User: The target is a protein-tyrosine-phosphatase from Streptomycetaceae: MSVSRYRVCFVCTGNICRSPMAESVFRRALADRGLDGRVVVASAGTGGWHTGEPADPRATAALLAAGYDAGHTARQFRVDWFGRYDLVVALDRGHQRQLLRMAPTDQDILKIRLLRSFDPAAGPDGPDGPDVDVPDPYYGPDSGFEECLELIEAAMPGLLEAVAEQLGEPLAEKDPTP

The starting antibody Fv, numbered sequentially along each chain: VH: EVQLQESGPSLVKPSQTLSLTCSVTGDSVSVNLWSWIRKFPGNKLEYMGYIFFDGTRYYHPSLKSRISITRDTSKNQYYLQLNSVTTEDTATYYCARFVEDYWGQGTSVTVSS VL: DIVLTQSPATLSVTPGDSVSLSCRASQSVDNVLHWYQQKSHESPRLLIKYANQLESGIPSRFSGSGSGTDFTLSINSVETEDFGMYFCQQDYSSPVTFGGGTKLEIK

In silico complex, binder last:
């Protein structure tokens, strides 16, 4: 018997930097909680010119240095993919806006979430204010990829909690005593 | 059908706060993306910012230190607050829904002593 | 910031003429370029999205073309109701920006 799986797609521009990193980080977060059999994780780009390519070597290096899997093949997000995923996670507000214009229905719009909206330190009510983008590291120094990874990692506990709630699987609380 | 209507003062003194309301009918401010746009004398448009249904905001970098966009889902309204205005903030202010691009009729605001 | 430069600033025509309005981006916006019309005493309204997709309810005499940095709005056989301002907009990259506009006026 098949078990219905919750389906998550991360979206950035080229699908070689930010969204592959988010995909790898979230897949490991799910595996650490024993949820990897219940959740499908993918990523895509708003553009298609990197389709078929692996992640950017700098993104690969940042992932491997932090102990993540870095395997990836770039894809372009298409409008019918709103039917394939339950949650479509934008890496920045430019991606958010492009997905919003692409979405055919209100139900599809409700699938679009900004990644850093899951980070409790981000957002208009958070200590860091309203800046919730994961900045594009492509044109910057290599240290920008490490900073990108840190921002992605910071959003994962909140994202994991939200997905677990959708599955009816609240996260295990930390043991109060040994 | 979706309709948007701006309301608020037409005259504000320099250094004060400009506060505008957008009232929405035919759609919910808890869904979609809701924005503020202004048109200066000389027909220059500026996209000021928005609030998205998930609570995330976008503010134009030049306004970031003095703009706030909020909503009240029980009244089906969203709001613009622009602090510390100067005469350069004199404009026609529009509320708009981003995806379908429905616009209010606009409200003219003059910043003057 | 991506700067959108519209030309000409003003275009004077007689009803029945066909016209083209130009929008040039300072860097590529792919096809994420939209066109708005604002008639006198009205709010802006969307005409064309994604460079060439005609919005529902907009007359077929309007069309759009281009990609990357160079975009054109065309009006085949201008009607009296078409006079007003035309703006291009990109939302490919933050910040969202508009062009300076082209005024279409009666000759």
């Amino acid at each position: 018997m098949s078990v219905s799986r919750y389906r998550v797609c991360f979206v950035c521009t080229g699908n070689i930097c930010r969204s592959p990193m988010a995909e790898s980080v979230f897949r490991r977060a799910l595996a650490d909680r024993g949820l990897d059999g219940r959740v499908v994780v993918a990523s895509a780009g708003t553009g298609g010119w990197h389709t078929g390519e692996p992640a950017d070597p700098r993104a690969t290096a940042a992932l491997l240095a932090a102990g993540y899997d870095a395997g990836h093949t770039a894809r372009q997000f298409r409008v019918d993919w709103f039917g394939r995923y339950d949650l479509v996670v934008a890496l920045d507000r430019g991606h958010q806006r492009q997905l919003l214009r692409m979405a055919p229905t209100d139900q599809d719009i409700l699938k679009i979430r900004l990644l850093r909206s899951f980070d409790p330190a981000a957002g208009p009510d958070g200590p860091d204010g309203p800046d919730v983008d994961v900045p594009d590291p492509y044109y910057g120094p290599d240290s920008g990829f490490e900073e990108c990874l840190e921002l992605i990692e910071a959003a994962m506990p909140g994202l994991l909690e939200a997905v677990a709630e959708q599955l009816g699987e609240p996260l295990a609380e930390k043991d109060p005593t040994p | 059908e979706v309709q948007l209507q701006e309301s608020g003062p037409s005259l504000v003194k320099p250094s004060q706060t400009l506060s505008l309301t957008c009232s929405v009918t035919g759609d919910s401010v808890s869904v979609n993306l809701w924005s503020w746009i202004r048109k200066f004398p000389g027909n220059k448009l500026e996209y000021m910012g928005y609030i998205f249904f998930d609570g995330t905001r976008y503010y134009h970098p030049s306004l970031k230190s003095r703009i706030s966009i909020t909503r009240d889902t029980s009244k089906n309204q969203y709001y613009l607050q622009l602090n510390s205005v100067t005469t350069e903030d004199t404009a026609t202010y529009y509320c708009a829904r981003f995806v379908e691009d429905y616009w209010g009729q606009g409200t003219s605001v003059t910043v003057s002593s | 910031d991506i700067v959108l430069t519209q030309s000409p600033a003003t275009l004077s025509v007689t009803p029945g003429d066909s016209v083209s309005l130009s929008c040039r981006a300072s860097q590529s916006v792919d096809n994420v370029l939209h066109w708005y019309q604002q008639k006198s005493h009205e709010s802006p309204r969307l005409l064309i999205k994604y460079a060439n997709q005609l919005e529902s309810g907009i007359p077929s005499r309007f069309s759009g073309s281009g990609s990357g940095t160079d975009f054109t709005l065309s009006i085949n056989s201008v009607e009296t109701e078409d006079f007003g301002m035309y703006f291009c907009q990109q939302d490919y990259s933050s910040p969202v920006t508009f062009g300076g506009g082209t005024k279409l006026e009666i000759k």

Reply: All structures and changes in binding described here are predictions, not measurements.

User: Is heavy Leu33Val/Phe52Asn with light Val32Asn predicted to leave affinity intact?

Reply: No, predicted affinity drops sharply. Originally, both heavy residues touch target Leu100, heavy Phe52 also meets target Gln96 and Ile112, and light Val32 rests on target Gln98. This design cannot be placed reliably, so lost hydrophobic packing is only a possible cause.

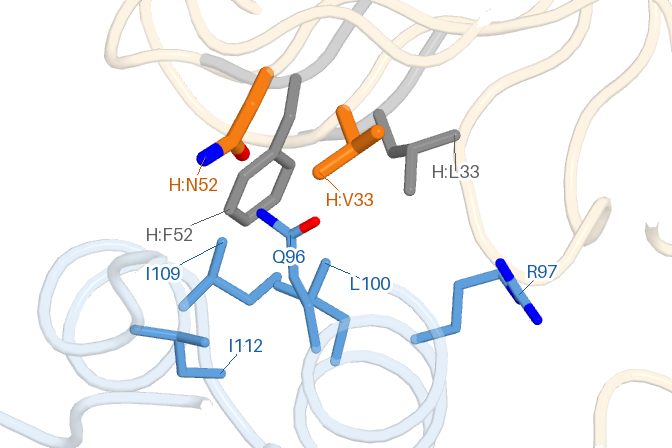
Heavy Leu33Val/Phe52Asn near target Gln96, Leu100 and Ile112, with old side chains gray, new ones orange and target residues blue. Throughout, dashed lines are the polar contacts of just the one model drawn; the text follows the consensus of the predictions, so the two can differ.

User: Would modelled binding be better or worse after heavy Asp54His with light His34Tyr?

Reply: Much worse, apparently. Heavy Asp54 forms a salt bridge with target Arg113, and light His34 hydrogen-bonds to target Arg101. Removing the charge or enlarging the ring could disturb these pairings, but no dependable structure emerges.

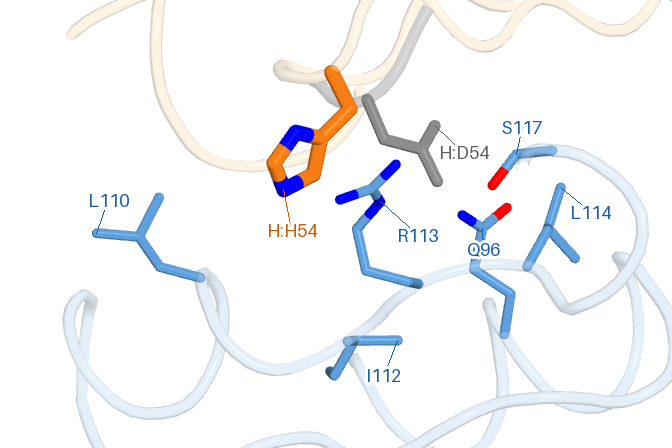
Heavy Asp54His near target Arg113 and Leu114.

User: Should heavy Leu33Trp/Arg57Val bind more tightly or more loosely?

Reply: Far more loosely, by prediction. Heavy Leu33 lies against target Leu100, and heavy Arg57 contacts target Arg93 and Pro124. Tryptophan may be too bulky, though the new arrangement is too uncertain to tell.

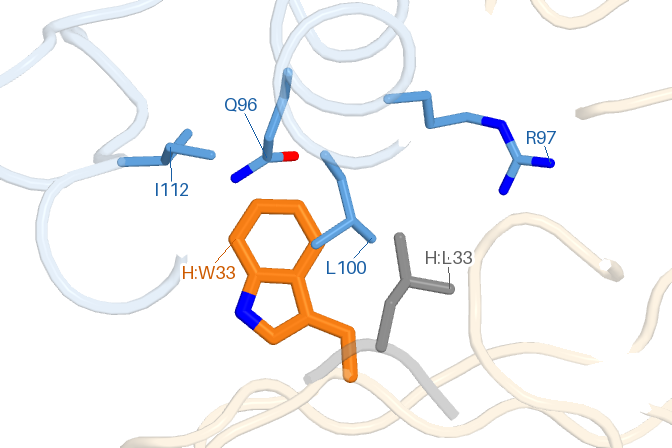
Heavy Leu33Trp near target Arg97 and Leu100.

User: Does light Pro95Ser leave computed affinity unchanged?

Reply: No, computed affinity increases, making this the working design. Proline has no steady target contact, whereas serine hydrogen-bonds through its backbone to target Arg97, perhaps because the loop can now adjust. Heavy Phe98 and Val99 gain packing on target Leu100 and Arg101 respectively, although some other heavy-chain contacts lapse.

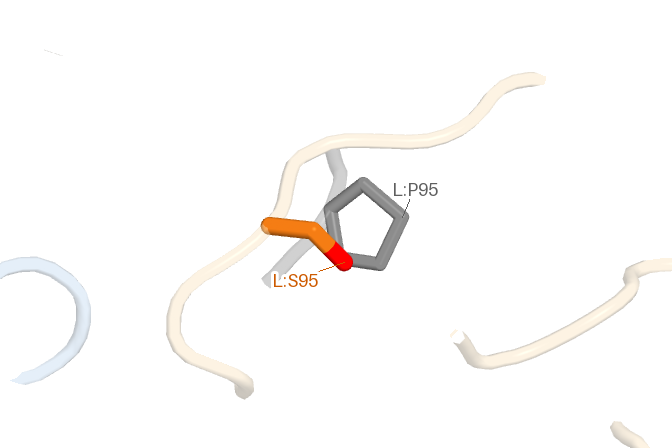
Light Pro95Ser, with no target residue near enough to draw.

User: Is binding expected to improve or worsen with heavy Asp54Tyr and light Ser93Thr?

Reply: It is expected to worsen greatly. Tyrosine still touches target Arg113 but loses the salt bridge, and heavy Phe52 leaves target Ile112. Light Thr93 keeps the backbone bond to target Arg97. The missing charge is a plausible cause, though neither swap is tested alone.

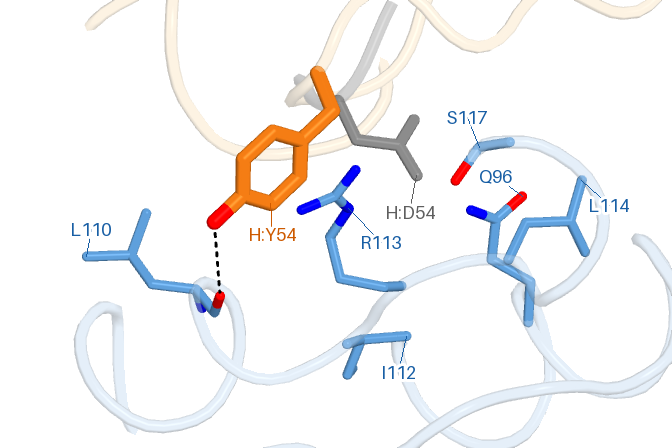
Heavy Asp54Tyr near target Ile112, Arg113 and Leu114.

User: Is heavy Thr56Glu modelled as tighter or looser than the working design?

Reply: It is modelled as looser. Either residue touches target Leu114, while light Tyr92 loses contact with target Thr13. A charge may be unwelcome beside leucine, but the contacts offer no clear explanation.

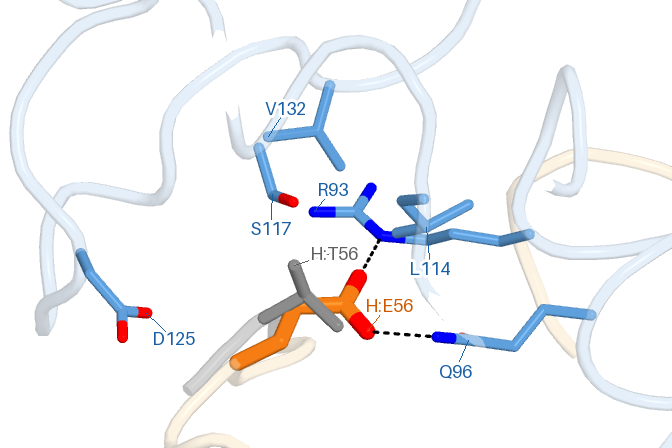
Heavy Thr56Glu near target Gln96, Leu114 and Asp125.

User: Does heavy Val31Leu preserve predicted affinity?

Reply: Yes, predicted affinity is about the same. The longer side chain trades target Asp106 and Ile109 for Leu110, and heavy Phe53 picks up target Arg113. The exchange seems even, and the working design keeps valine.

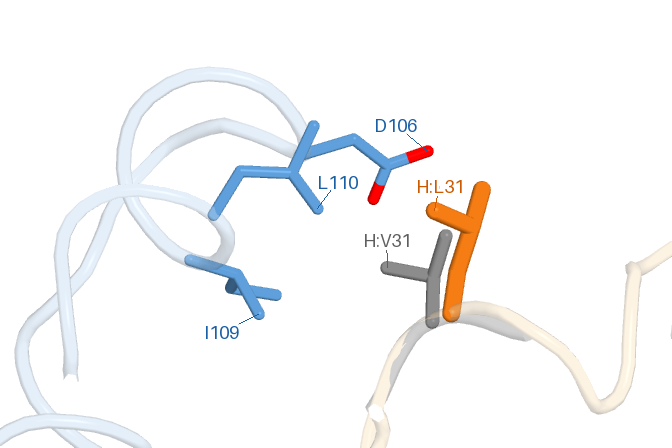
Heavy Val31Leu near target Asp106, Ile109 and Leu110.

User: Would heavy Glu100Ser with light His34Asp/Val96Ile bind better or worse?

Reply: Better, by prediction, and all three swaps carry forward. Light Asp34 replaces a hydrogen bond to target Arg101 with a salt bridge, suiting that positive side chain. Heavy Ser100 gives up a glancing contact with the same arginine, light Ile96 stays against target Arg97, and heavy Asp54 gains hydrogen bonds to target Gln96 and Leu114. The new charge pair may help, but its share is unknown.

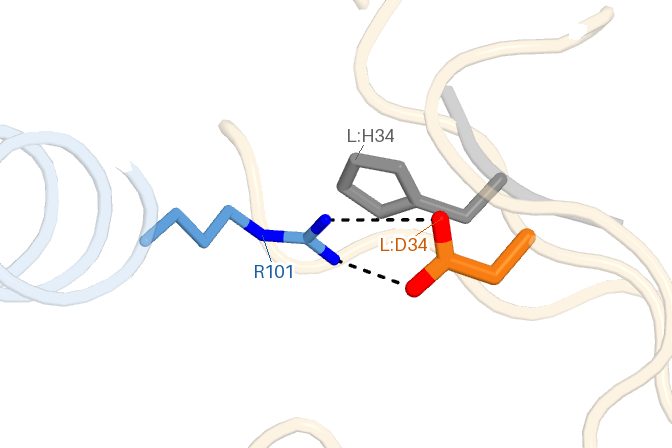
Light His34Asp near target Arg101.

User: Should heavy Phe53Leu/Thr56Tyr tighten or loosen binding?

Reply: Computed binding is far looser. Heavy positions 52 and 53 both lose target Ile112. Heavy Tyr56 abandons threonine's hydrogen bond to target Gln96 and packing on Leu114, instead meeting target Ser117, Pro124, Asp125 and Val132. These mostly loop contacts apparently cannot compensate.

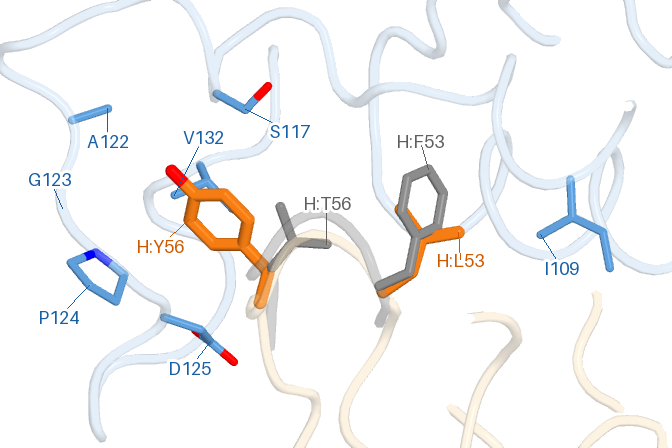
Heavy Phe53Leu/Thr56Tyr near target Ile109, Ser117, Pro124 and Asp125.

User: Does modelled affinity hold after heavy Gly55Gln/Phe98Glu?

Reply: No, modelled affinity falls. Heavy position 55 makes no steady contact either way. The heavy Phe98 ring lies against target Arg97, Leu100 and Arg101, while glutamate holds none of them. Despite the nearby arginines, this spot seems to prefer packing to charge.

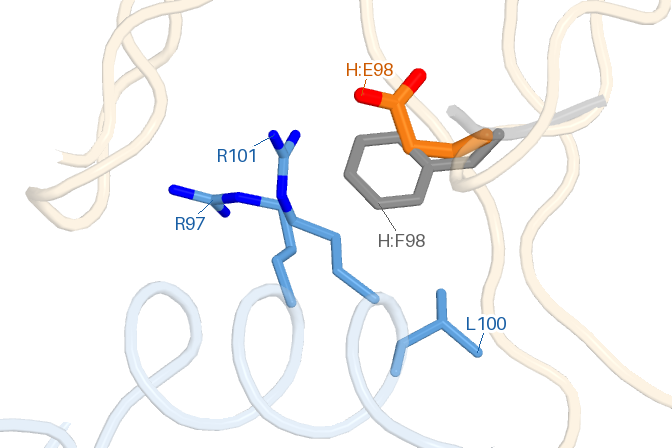
Heavy Phe98Glu near target Arg97, Leu100 and Arg101.

User: Would binding be better or worse with heavy Phe52Leu/Phe98Trp?

Reply: Worse, in the prediction. Tryptophan keeps phenylalanine's partners, but heavy Leu52 no longer reaches target Ile109 and Ile112, and heavy Leu33 loses target Leu100. Thinner coverage of this hydrophobic patch may be responsible, and either swap could contribute.

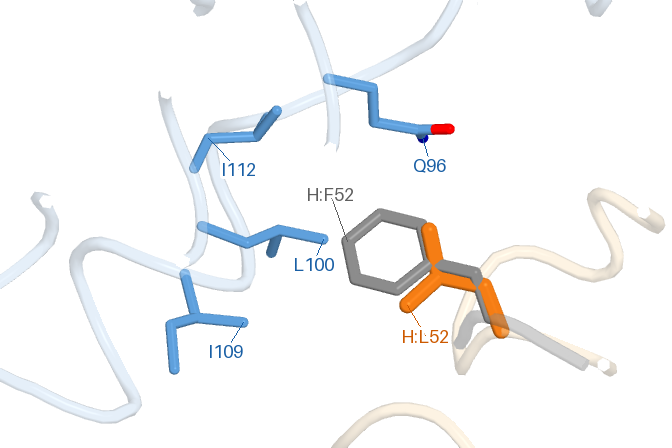
Heavy Phe52Leu near target Leu100, Ile109 and Ile112.

User: Is heavy Val31Tyr with light Tyr50Asp expected to bind more tightly or more loosely?

Reply: Looser binding is expected. Light Asp50 turns packing on target Arg101 into a salt bridge. Heavy Tyr31 shifts from target Asp106 and Ile109 to Leu110, and heavy Phe52 also loses target Ile109. The lost packing may outweigh the added charge pair.

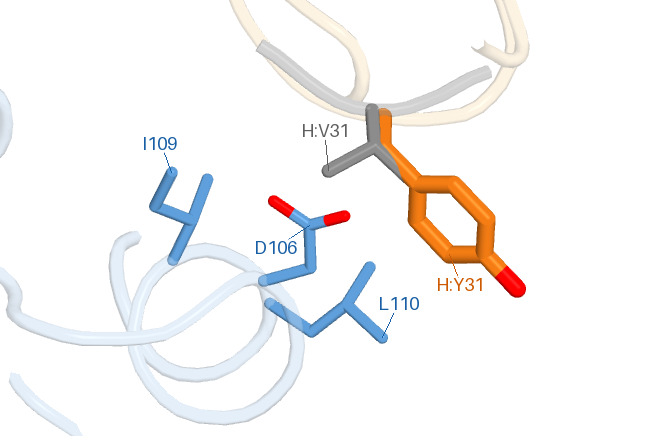
Heavy Val31Tyr near target Asp106, Ile109 and Leu110.

User: Does heavy Phe53His with light Ser93Gly leave predicted affinity unchanged?

Reply: No, predicted affinity rises, and both swaps join the working design. Histidine still rests on target Ile109 and Leu110, and adds hydrogen bonds to the backbone of target Ile109 and Ile112, which phenylalanine's ring cannot make. Light Gly93 retains the backbone bond to target Arg97. The polar ring plausibly helps, though glycine may too.

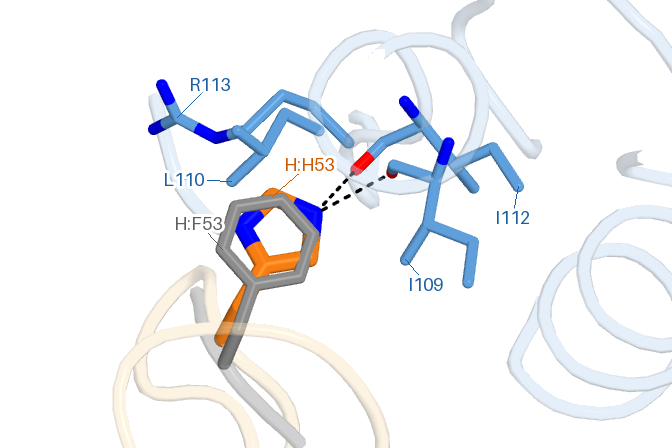
Heavy Phe53His near target Ile109, Leu110 and Ile112.

User: Would light Tyr50Thr/Ile96Pro bind better or worse?

Reply: Neither; computed binding is similar, so the working design stands. Threonine replaces packing on target Arg101 with a hydrogen bond, and proline still touches target Arg97. Light Asp91 exchanges its backbone bond to target Arg97 for a salt bridge. These trades seem to balance.

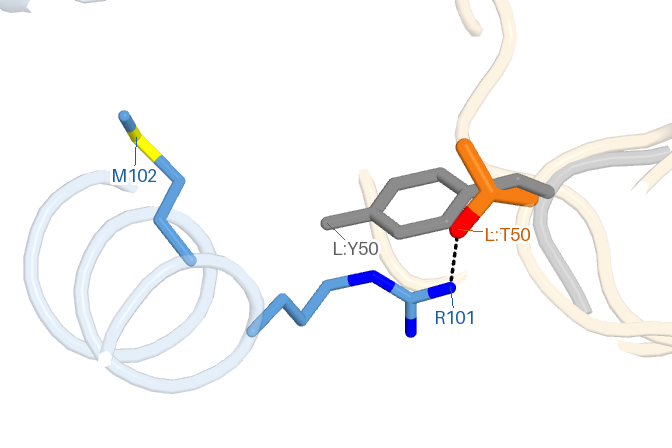
Light Tyr50Thr near target Arg101 and Met102.

User: Which design is best overall?

Reply: The one carrying heavy Phe53His/Glu100Ser and light His34Asp/Ser93Gly/Pro95Ser/Val96Ile. It is predicted to bind far better than the start, with a confidently modelled interface: VH: EVQLQESGPSLVKPSQTLSLTCSVTGDSVSVNLWSWIRKFPGNKLEYMGYIFHDGTRYYHPSLKSRISITRDTSKNQYYLQLNSVTTEDTATYYCARFVSDYWGQGTSVTVSS VL: DIVLTQSPATLSVTPGDSVSLSCRASQSVDNVLDWYQQKSHESPRLLIKYANQLESGIPSRFSGSGSGTDFTLSINSVETEDFGMYFCQQDYGSSITFGGGTKLEIK

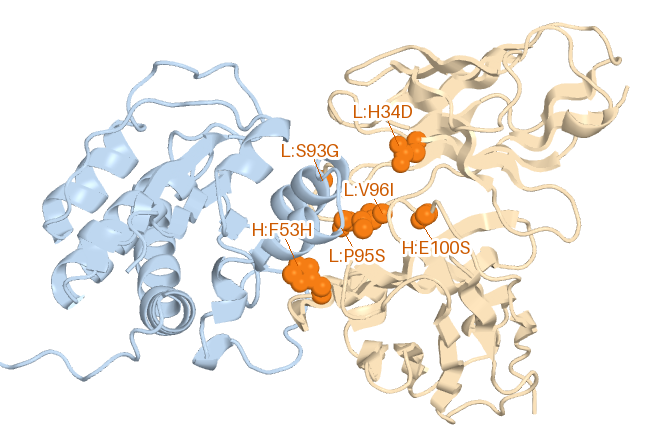
The final complex, with the target pale blue, the binder pale orange and side chains differing from the start as orange spheres.

User: What does this target want from a binder?

Reply: The predictions favor surrounding two helical arginines. Target Arg101 takes carboxylates from light Asp34 and Asp91, while target Arg97 takes backbone hydrogen bonds from light Asp91 and Gly93, in a loop that fares better with serine than proline at 95.

They also favor aromatic rings at heavy 52 and 98 around target Leu100, a hydrogen-bonding ring at heavy 53, aspartate at heavy 54 beside target Arg113, and a small polar residue at heavy 56 near target Gln96.

They discourage glutamate at heavy 56. Less certainly, since those swaps come in combinations, they also discourage shrinking heavy Phe52, removing heavy Asp54's charge, replacing heavy Leu33, or trading aromatic packing for an acid merely because an arginine is near.